The target was a bacterial colicin E3-like ribonuclease domain-containing protein.

Target sequence: MDPYKGSVRTNGRSGKSARFYEWDHTHNDIEVYGPGPAYRHLGSMDPRDGDMYKGPVKGRNLQGKLR

Starting minibinder: SLFRLIVTVTKEGDILFATPDGLQVVGQESPAAARARLDAFAAAVRRERPDVDVEVDGKVVTIELPPDSEDAKADIERIARSLGLDVHLSPRPQ

Here is the predicted structure of the unmutated complex.
């Protein structure tokens, strides 16, 4: 599979539908981010049901990893 | 060691493949399409590889393989690809 950058993966979509995911091996959940250029954190997802169980964290984004 | 693949569908219609090696993402046309493909994937794996332990729980499919199950991984990759899910479960060549 084609990683977007390092541990970050993408659904390959552009615009508002773009999503970026990063596996959190420490908490066994998935960090979810929205489209660039902001790449804002949208929340944390439980992989066992695909639902967001934590909301967005202010200031968290992928700009440092994706620029 | 044990190879575990967890496959889940998001509200946005993305299918997430989580393995010990990391996360892979496949976008779909809609949540309904993603769910249909997940179900078809689980059914196809059970049909073609009845020796493989497949658990389906809602939007989540869990597959566990014994160590050195490279033939099973290759079959699962082929099944996924036939359903439009381009995923890689082990380093190449296998």
């Amino acid at each position: 599979m084609d990683p977007y950058k390092g541990s970050v993966r993408t659904n390959g979509r552009s615009g508002k539908s773009a999503r970026f995911y990063e596996w959190d091996h420490t908490h066994n959940d998935i960090e979810v981010y929205g489209p660039g250029p902001a790449y804002r954190h949208l929340g944390s997802m439980d992989p066992r049901d695909g639902d967001m169980y934590k909301g967005p964290v202010k200031g968290r984004n992928l700009q440092g990893k994706l620029r | 060691s044990l190879f575990r693949l967890i496959v889940t569908v998001t509200k946005e219609g993305d299918i997430l493949f989580a393995t010990p090696d990391g996360l892979q993402v496949v976008g779909q046309e809609s949540p309904a399409a993603a769910r249909a493909r997940l179900d078809a994937f689980a059914a196809a794996v059970r049909r073609e590889r009845p020796d493989v332990d497949v658990e389906v729980d809602g939007k989540v499919v869990t597959i566990e393989l014994p160590p050195d199950s490279e033939d099973a991984k290759a079959d699962i990759e082929r099944i996924a690809r036939s359903l439009g899910l381009d995923v890689h479960l082990s380093p190449r060549p296998q």

Every structure and every effect on binding described here was predicted by computation, not measured.

## Trial 1

We begin with E12->D/D14->T/V26->I in the binder. D14, on strand 2, had hydrogen-bonded to the target's N11 and Y21, E12 had grazed its R19, and V26 had made no lasting contact. The combination was predicted to diminish binding, and no reliable bound arrangement emerged. Losing the D14 carboxylate was one possible cause.

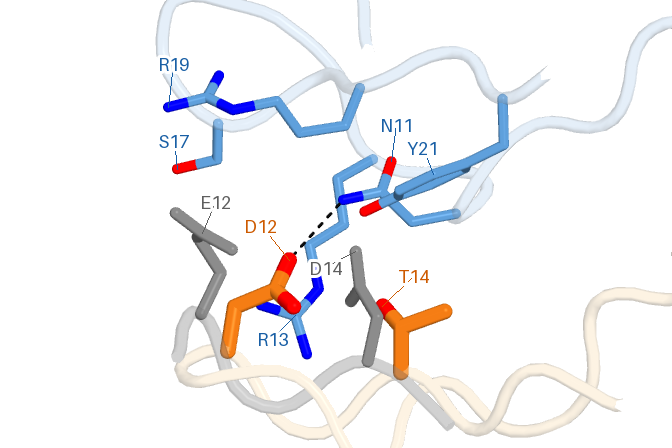
D14->T and E12->D near the target's N11, R19 and Y21, with old side chains gray, new ones orange and target residues blue. Only one of the repeated predictions is pictured each time, with dashes for its possible hydrogen bonds; some don't hold up in repeat predictions, and the text doesn't count them.

## Trial 2

L23->M/Q24->I/V25->I altered strand 3. L23 had rested against the target's Y21 and I30, Q24 had brushed its R9, and V25 had lain along its R9 to N11 and Y21. Predicted binding was essentially unchanged, so the template stayed. Methionine reached more target residues, including W23, while other contacts faded, suggesting an even trade among hydrophobic side chains.

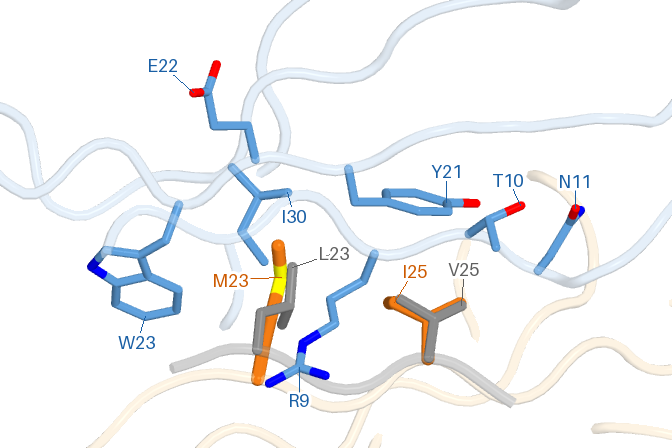
L23->M and V25->I beside the target's R9, Y21, W23 and I30.

## Trial 3

Next came K11->H/L23->E/Q28->Y. K11 had skimmed the target's G50 and D51, L23 had covered its Y21 and I30, and Q28 had made a backbone hydrogen bond to its R13. The predicted effect was negative, with the binder's placement uncertain. A charged glutamate probably suited leucine's hydrophobic patch poorly, though it was not tested alone.

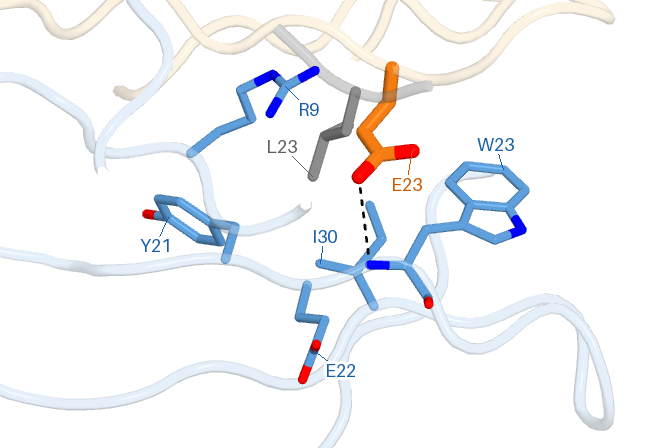
L23->E with the target's Y21, W23 and I30.

## Trial 4

I6->Y changed a strand 1 residue that had only just reached the target's P47. It was predicted to boost binding and entered the template. Tyrosine lay against the target's P47 and R48, plausibly because its ring offered a broad face to proline and the arginine side chain.

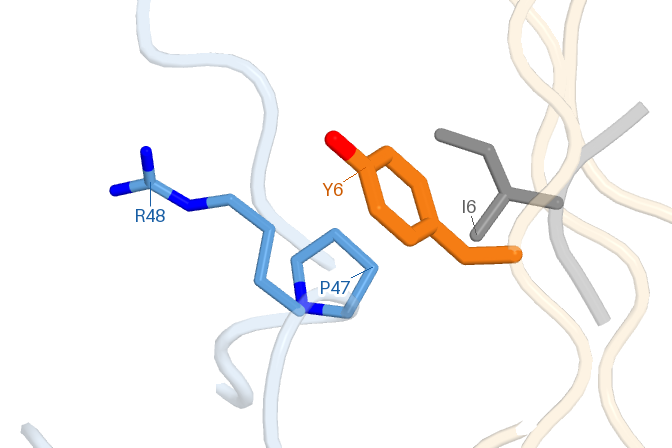
I6->Y next to the target's P47 and R48.

## Trial 5

Y6->I/A18->P/D21->N replaced that tyrosine and two residues in marginal contact, A18 with the target's W23 and P47, and D21 with its H25. The predicted effect was strongly negative, and the complex became uncertain. Besides the loss of the ring, proline, which lacks a backbone NH, may have disrupted strand 2.

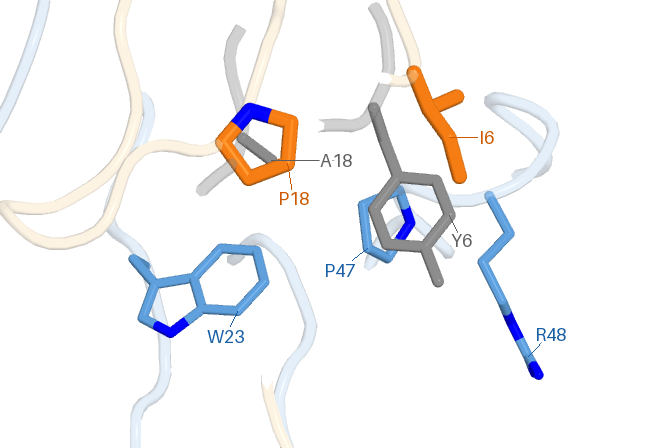
Y6->I and A18->P near the target's W23, P47 and R48.

## Trial 6

In Y6->W/G13->A/A18->G, Y6 had again been against the target's P47 and R48, while G13 had grazed its R13, and A18 its W23 and P47. Together these were predicted to diminish binding, leaving no dependable placement. Tryptophan may have been too bulky, or the other substitutions may have unsettled strand 2.

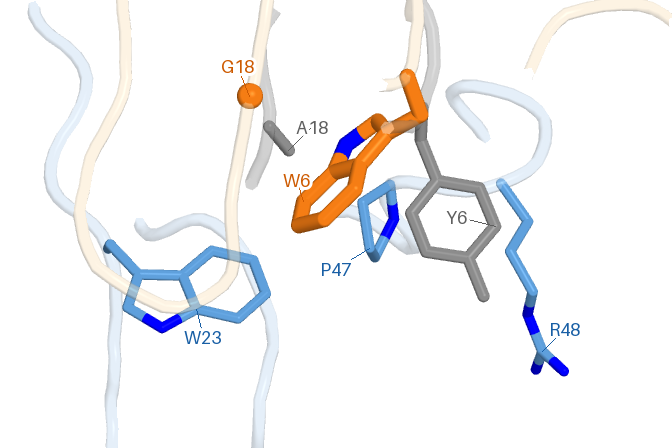
Y6->W and A18->G with the target's W23, P47 and R48.

## Trial 7

G27->P/A42->G/V60->T spanned strand 3, helix 1 and strand 5. G27 had brushed the target's N11 and R13, A42 had made no stable contact, and V60 had touched its R48 and D49. The predicted effect was positive, and all three were carried forward. P27 settled against the target's N11, T60 stayed on its R48, and the binder's G13 gained a backbone hydrogen bond to its R13. Proline may have stiffened this edge, but the credit could not be divided.

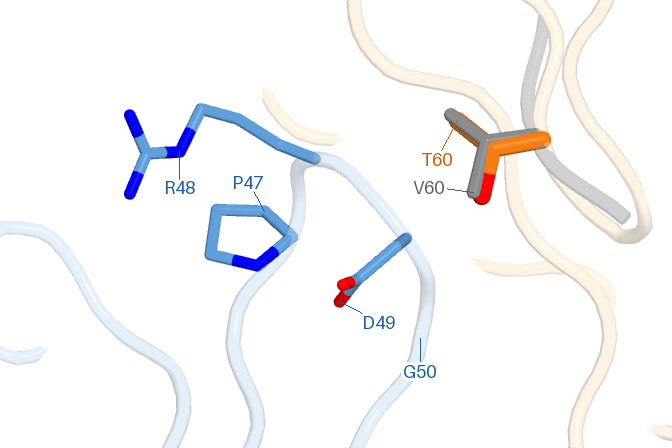
V60->T beside the target's P47 to G50.

## Trial 8

We turn to K11->N/E12->I/L23->V. K11 had sat near the target's like-charged R19, E12 had formed a salt bridge with that arginine, and L23 had covered its Y21 and I30. This set was predicted to diminish binding sharply and gave no trustworthy complex. Isoleucine could not keep the salt bridge, and valine may have been too short for the patch.

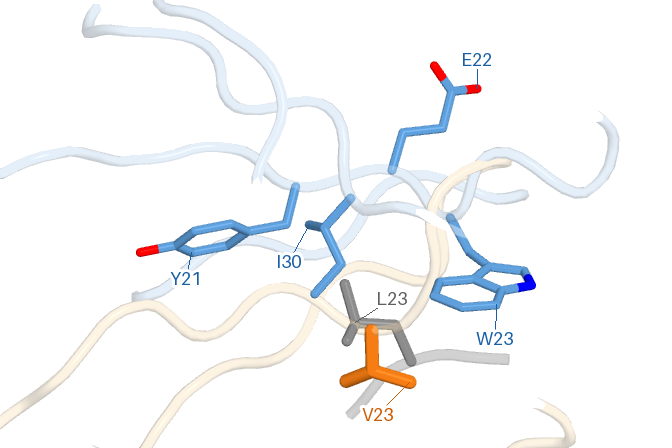
L23->V, overlaid on the template's pose, with the target's Y21, W23 and I30.

## Trial 9

Q28->K changed a loop residue whose backbone had hydrogen-bonded to the target's R13. Its predicted effect was negative. The hydrogen bond survived, so the contacts did not explain the result, although a positive charge near that arginine may have been unwelcome.

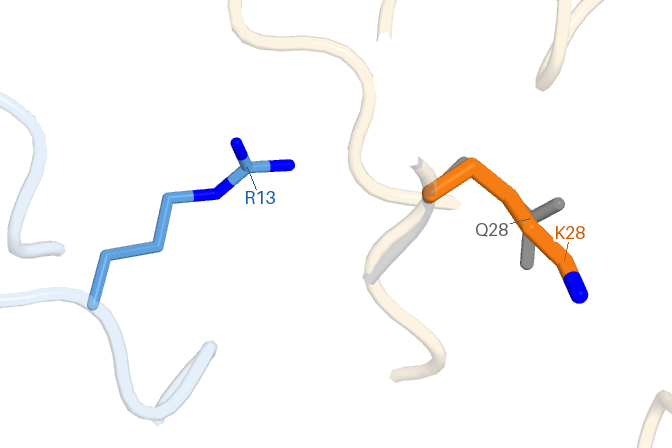
Q28->K near the target's R13.

## Trial 10

Y6->W/T10->M/K59->Q followed. Y6 had contacted the target's P47 and R48, T10 its Y21 and M45, and K59, faintly, its D49 and G50. The predicted effect was strongly negative, with no clear docking position. The larger side chains at 6 and 10 might have crowded strand 1's contact surface.

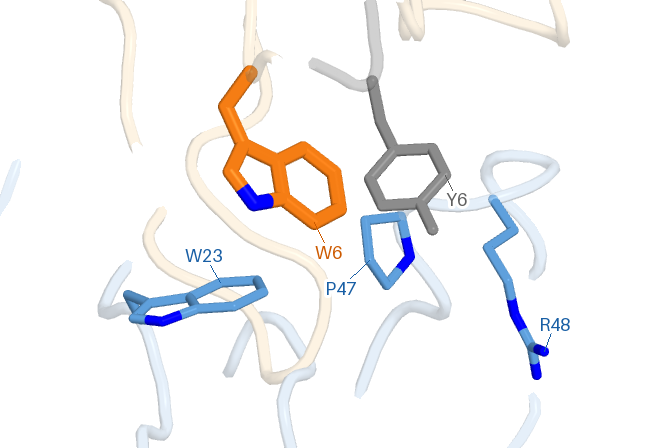
Y6->W, overlaid on the template's pose, with the target's W23, P47 and R48.

## Trial 11

P20->G/D21->N/D57->R involved residues with little hold on the target: P20 had grazed its H25, and the others had made no persistent contact. The trio was predicted to boost binding and joined the template. R57, on strand 4, now touched the target's D49, and the binder's L23 extended to its E22 and W23. Swapping a negative charge for a positive one near that aspartate plausibly helped, though the loop substitutions could also have contributed.

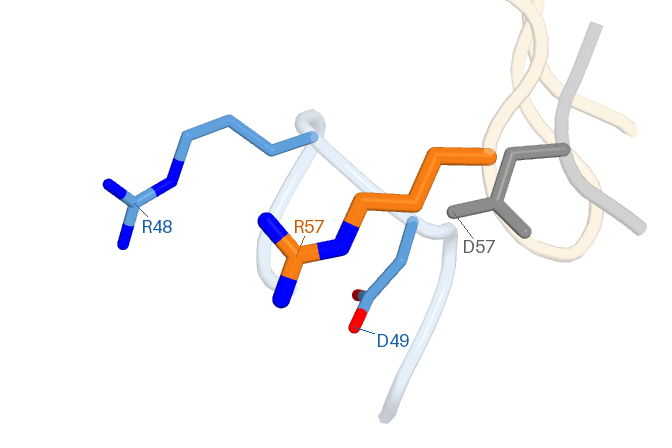
D57->R beside the target's R48 and D49.

## Trial 12

T19->D changed a loop residue in glancing contact with the target's W23. The predicted effect was positive, and the template took it on. Aspartate made no lasting contact, so the interface offered no explanation. It may have favored the local turn, as aspartate often does.

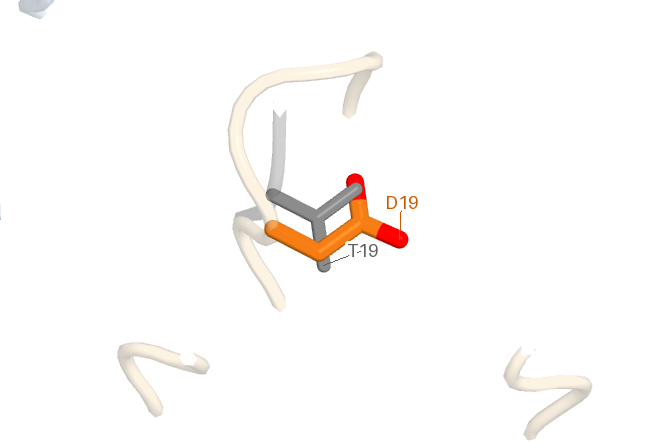
T19->D, with no target residue close enough to be drawn.

## Trial 13

D14->Y replaced an aspartate that had hydrogen-bonded to the target's N11 and Y21 and by now also formed a salt bridge with its R13. On its own, this was predicted to diminish binding greatly, and the binder could not be placed reliably. The site apparently needed a compact, negatively charged hydrogen-bond acceptor.

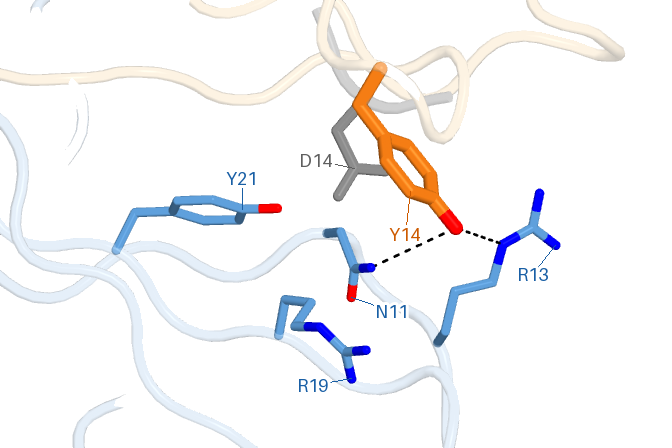
D14->Y among the target's N11, R13 and Y21.

## Trial 14

D14->Y/V25->W/K59->Y introduced aromatic rings. D14 had held its polar network, V25 had lain against the target's R9 to N11 and Y21, and K59 had hydrogen-bonded to the backbone of its D49 and G50. The predicted effect was strongly negative, again without a credible complex. Since D14->Y alone had done likewise, little could be learned about the other two.

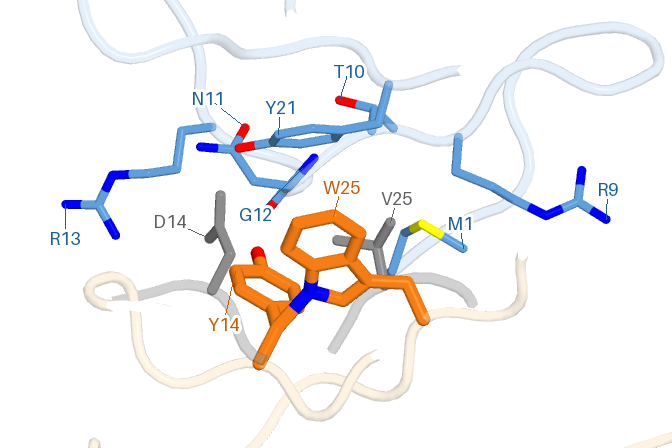
V25->W and D14->Y near the target's R9, N11, R13 and Y21.

## Trial 15

In T8->A/E12->A/D14->E, T8 had skimmed the target's M45, P47, D49 and G50, while E12 and D14 had paired with its R19 and R13, respectively. These substitutions were predicted to diminish binding severely, leaving the arrangement unresolved. Alanine removed one charge, and glutamate, though still acidic, may have been too long for position 14.

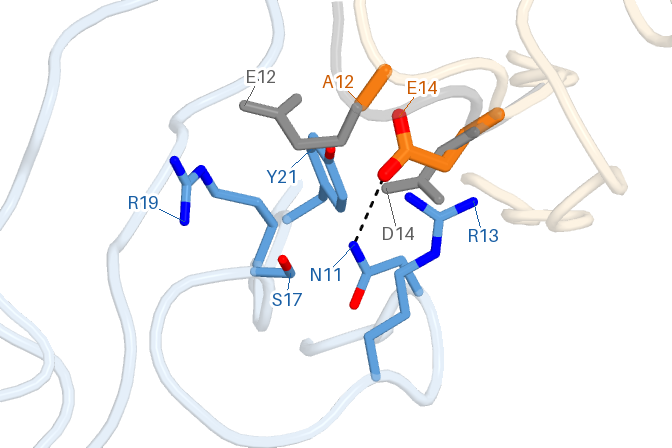
D14->E and E12->A with the target's N11, R13, R19 and Y21.

## Trial 16

D14->N/V25->Y/R57->M changed residues that had met the target's N11, R13 and Y21 (D14), its R9 to N11 and Y21 (V25), and its D49 (R57). The predicted effect was large and negative, and no convincing complex formed. Asparagine kept aspartate's size without its charge, but crowding by tyrosine or losing the arginine could equally have mattered.

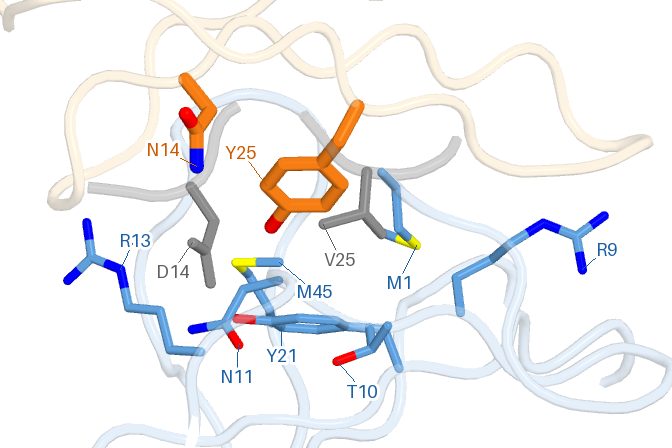
V25->Y and D14->N beside the target's R9, N11, R13 and Y21.

## Trial 17

E12->M/G20->A/K59->G came next. E12 had been salt-bridged to the target's R19, G20 had made a backbone hydrogen bond to its W23, and K59 had bonded to its D49 and G50. The set was predicted to diminish binding markedly. M12 touched the target's R13 and S17 instead of R19, A20 only brushed its H25, and G59 lost contact. Polar links had vanished at all three positions, which probably accounted for the drop.

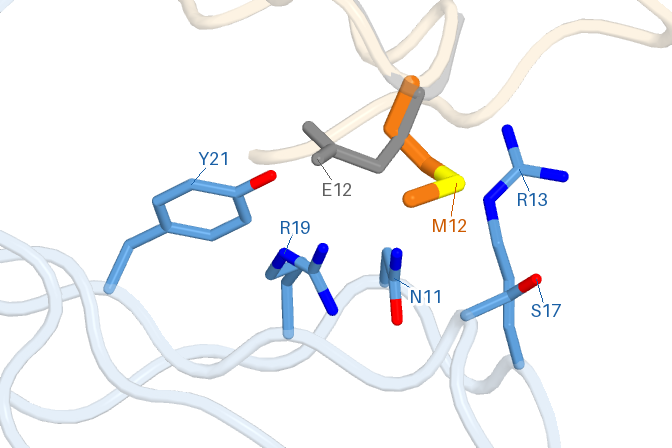
E12->M near the target's R13, S17 and R19.

## Trial 18

With Y6->R/E12->D/L16->K, the outgoing residues had contacted the target's P47 and R48 (Y6), its R19 (E12), and its Y21 and I30 (L16). The predicted effect was strongly negative, and the binder's position became doubtful. Lysine in a hydrophobic patch, arginine facing arginine and a shorter reach at position 12 were all plausible causes.

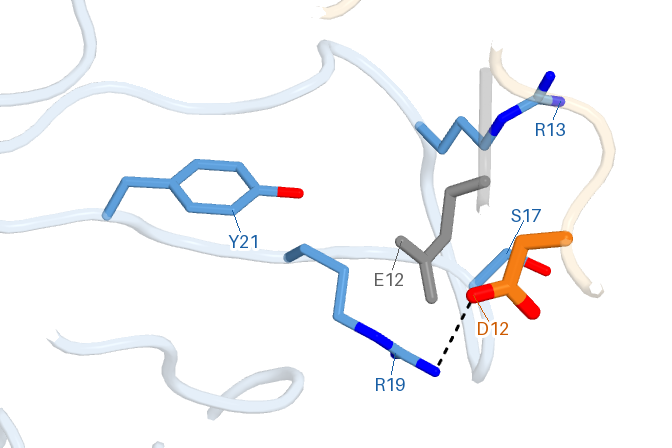
E12->D with the target's R13, S17 and R19.

## Trial 19

T10->K/L23->M/V25->T altered residues that had all touched the target's Y21, with T10 also meeting its M45, L23 its W23 and I30, and V25 its R9 to N11. The combination was predicted to diminish binding steeply and yielded no reliable placement. Methionine had been tolerated in trial 2, so suspicion fell more on the added charge and polarity around that tyrosine.

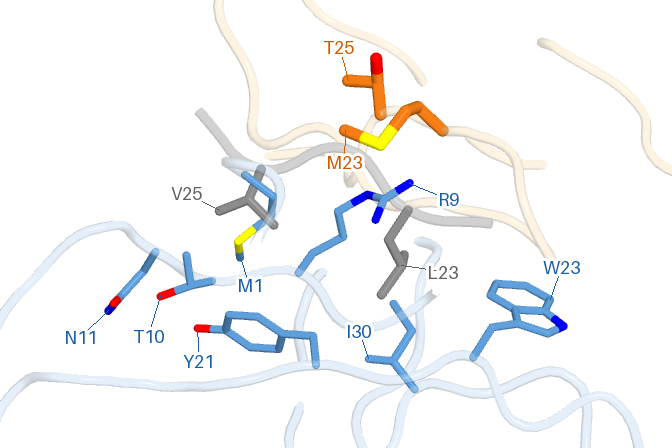
L23->M and V25->T near the target's R9, Y21, W23 and I30.

## What the predictions favored

The best design was the template from trial 12, carrying I6->Y/T19->D/P20->G/D21->N/G27->P/A42->G/D57->R/V60->T. Its predicted binding far exceeded that of the starting design, and its interface was modelled with confidence.

Final sequence: SLFRLYVTVTKEGDILFADGNGLQVVPQESPAAARARLDAFGAAVRRERPDVDVEVRGKTVTIELPPDSEDAKADIERIARSLGLDVHLSPRPQ

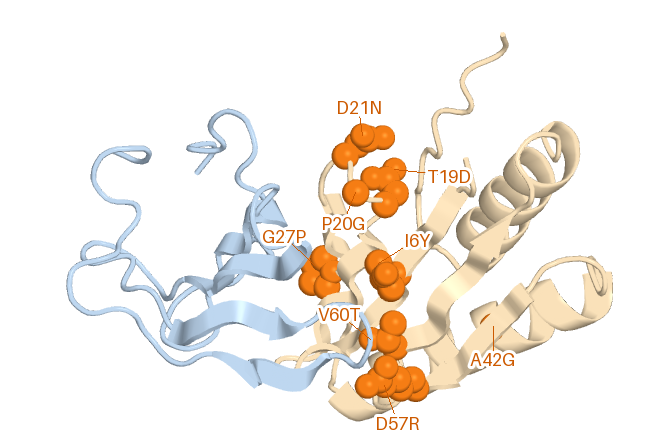
The final complex, with the target pale blue, the binder pale orange and side chains that differ from the start as orange spheres.

The predictions favored uncharged side chains around the target's Y21, W23, I30 and M45: threonine at binder position 10, leucine at 16 and 23, alanine at 18 and valine at 25. Methionine at 23 with isoleucine at 25 was tolerated. Beside this patch, they favored D14 for the target's N11, R13 and Y21, and E12 for its R19. Along the target's P47 to G50, they favored tyrosine at 6, together with R57, K59 and T60. Aspartate at 19 helped without a steady contact.

The clearest things to avoid were tyrosine at 14 and lysine at 28, each tested alone. Evidence from combined substitutions also argued, less firmly, against any other replacement of D14, E12 or Y6, charges in the hydrophobic patch, large rings at 25 and proline at 18.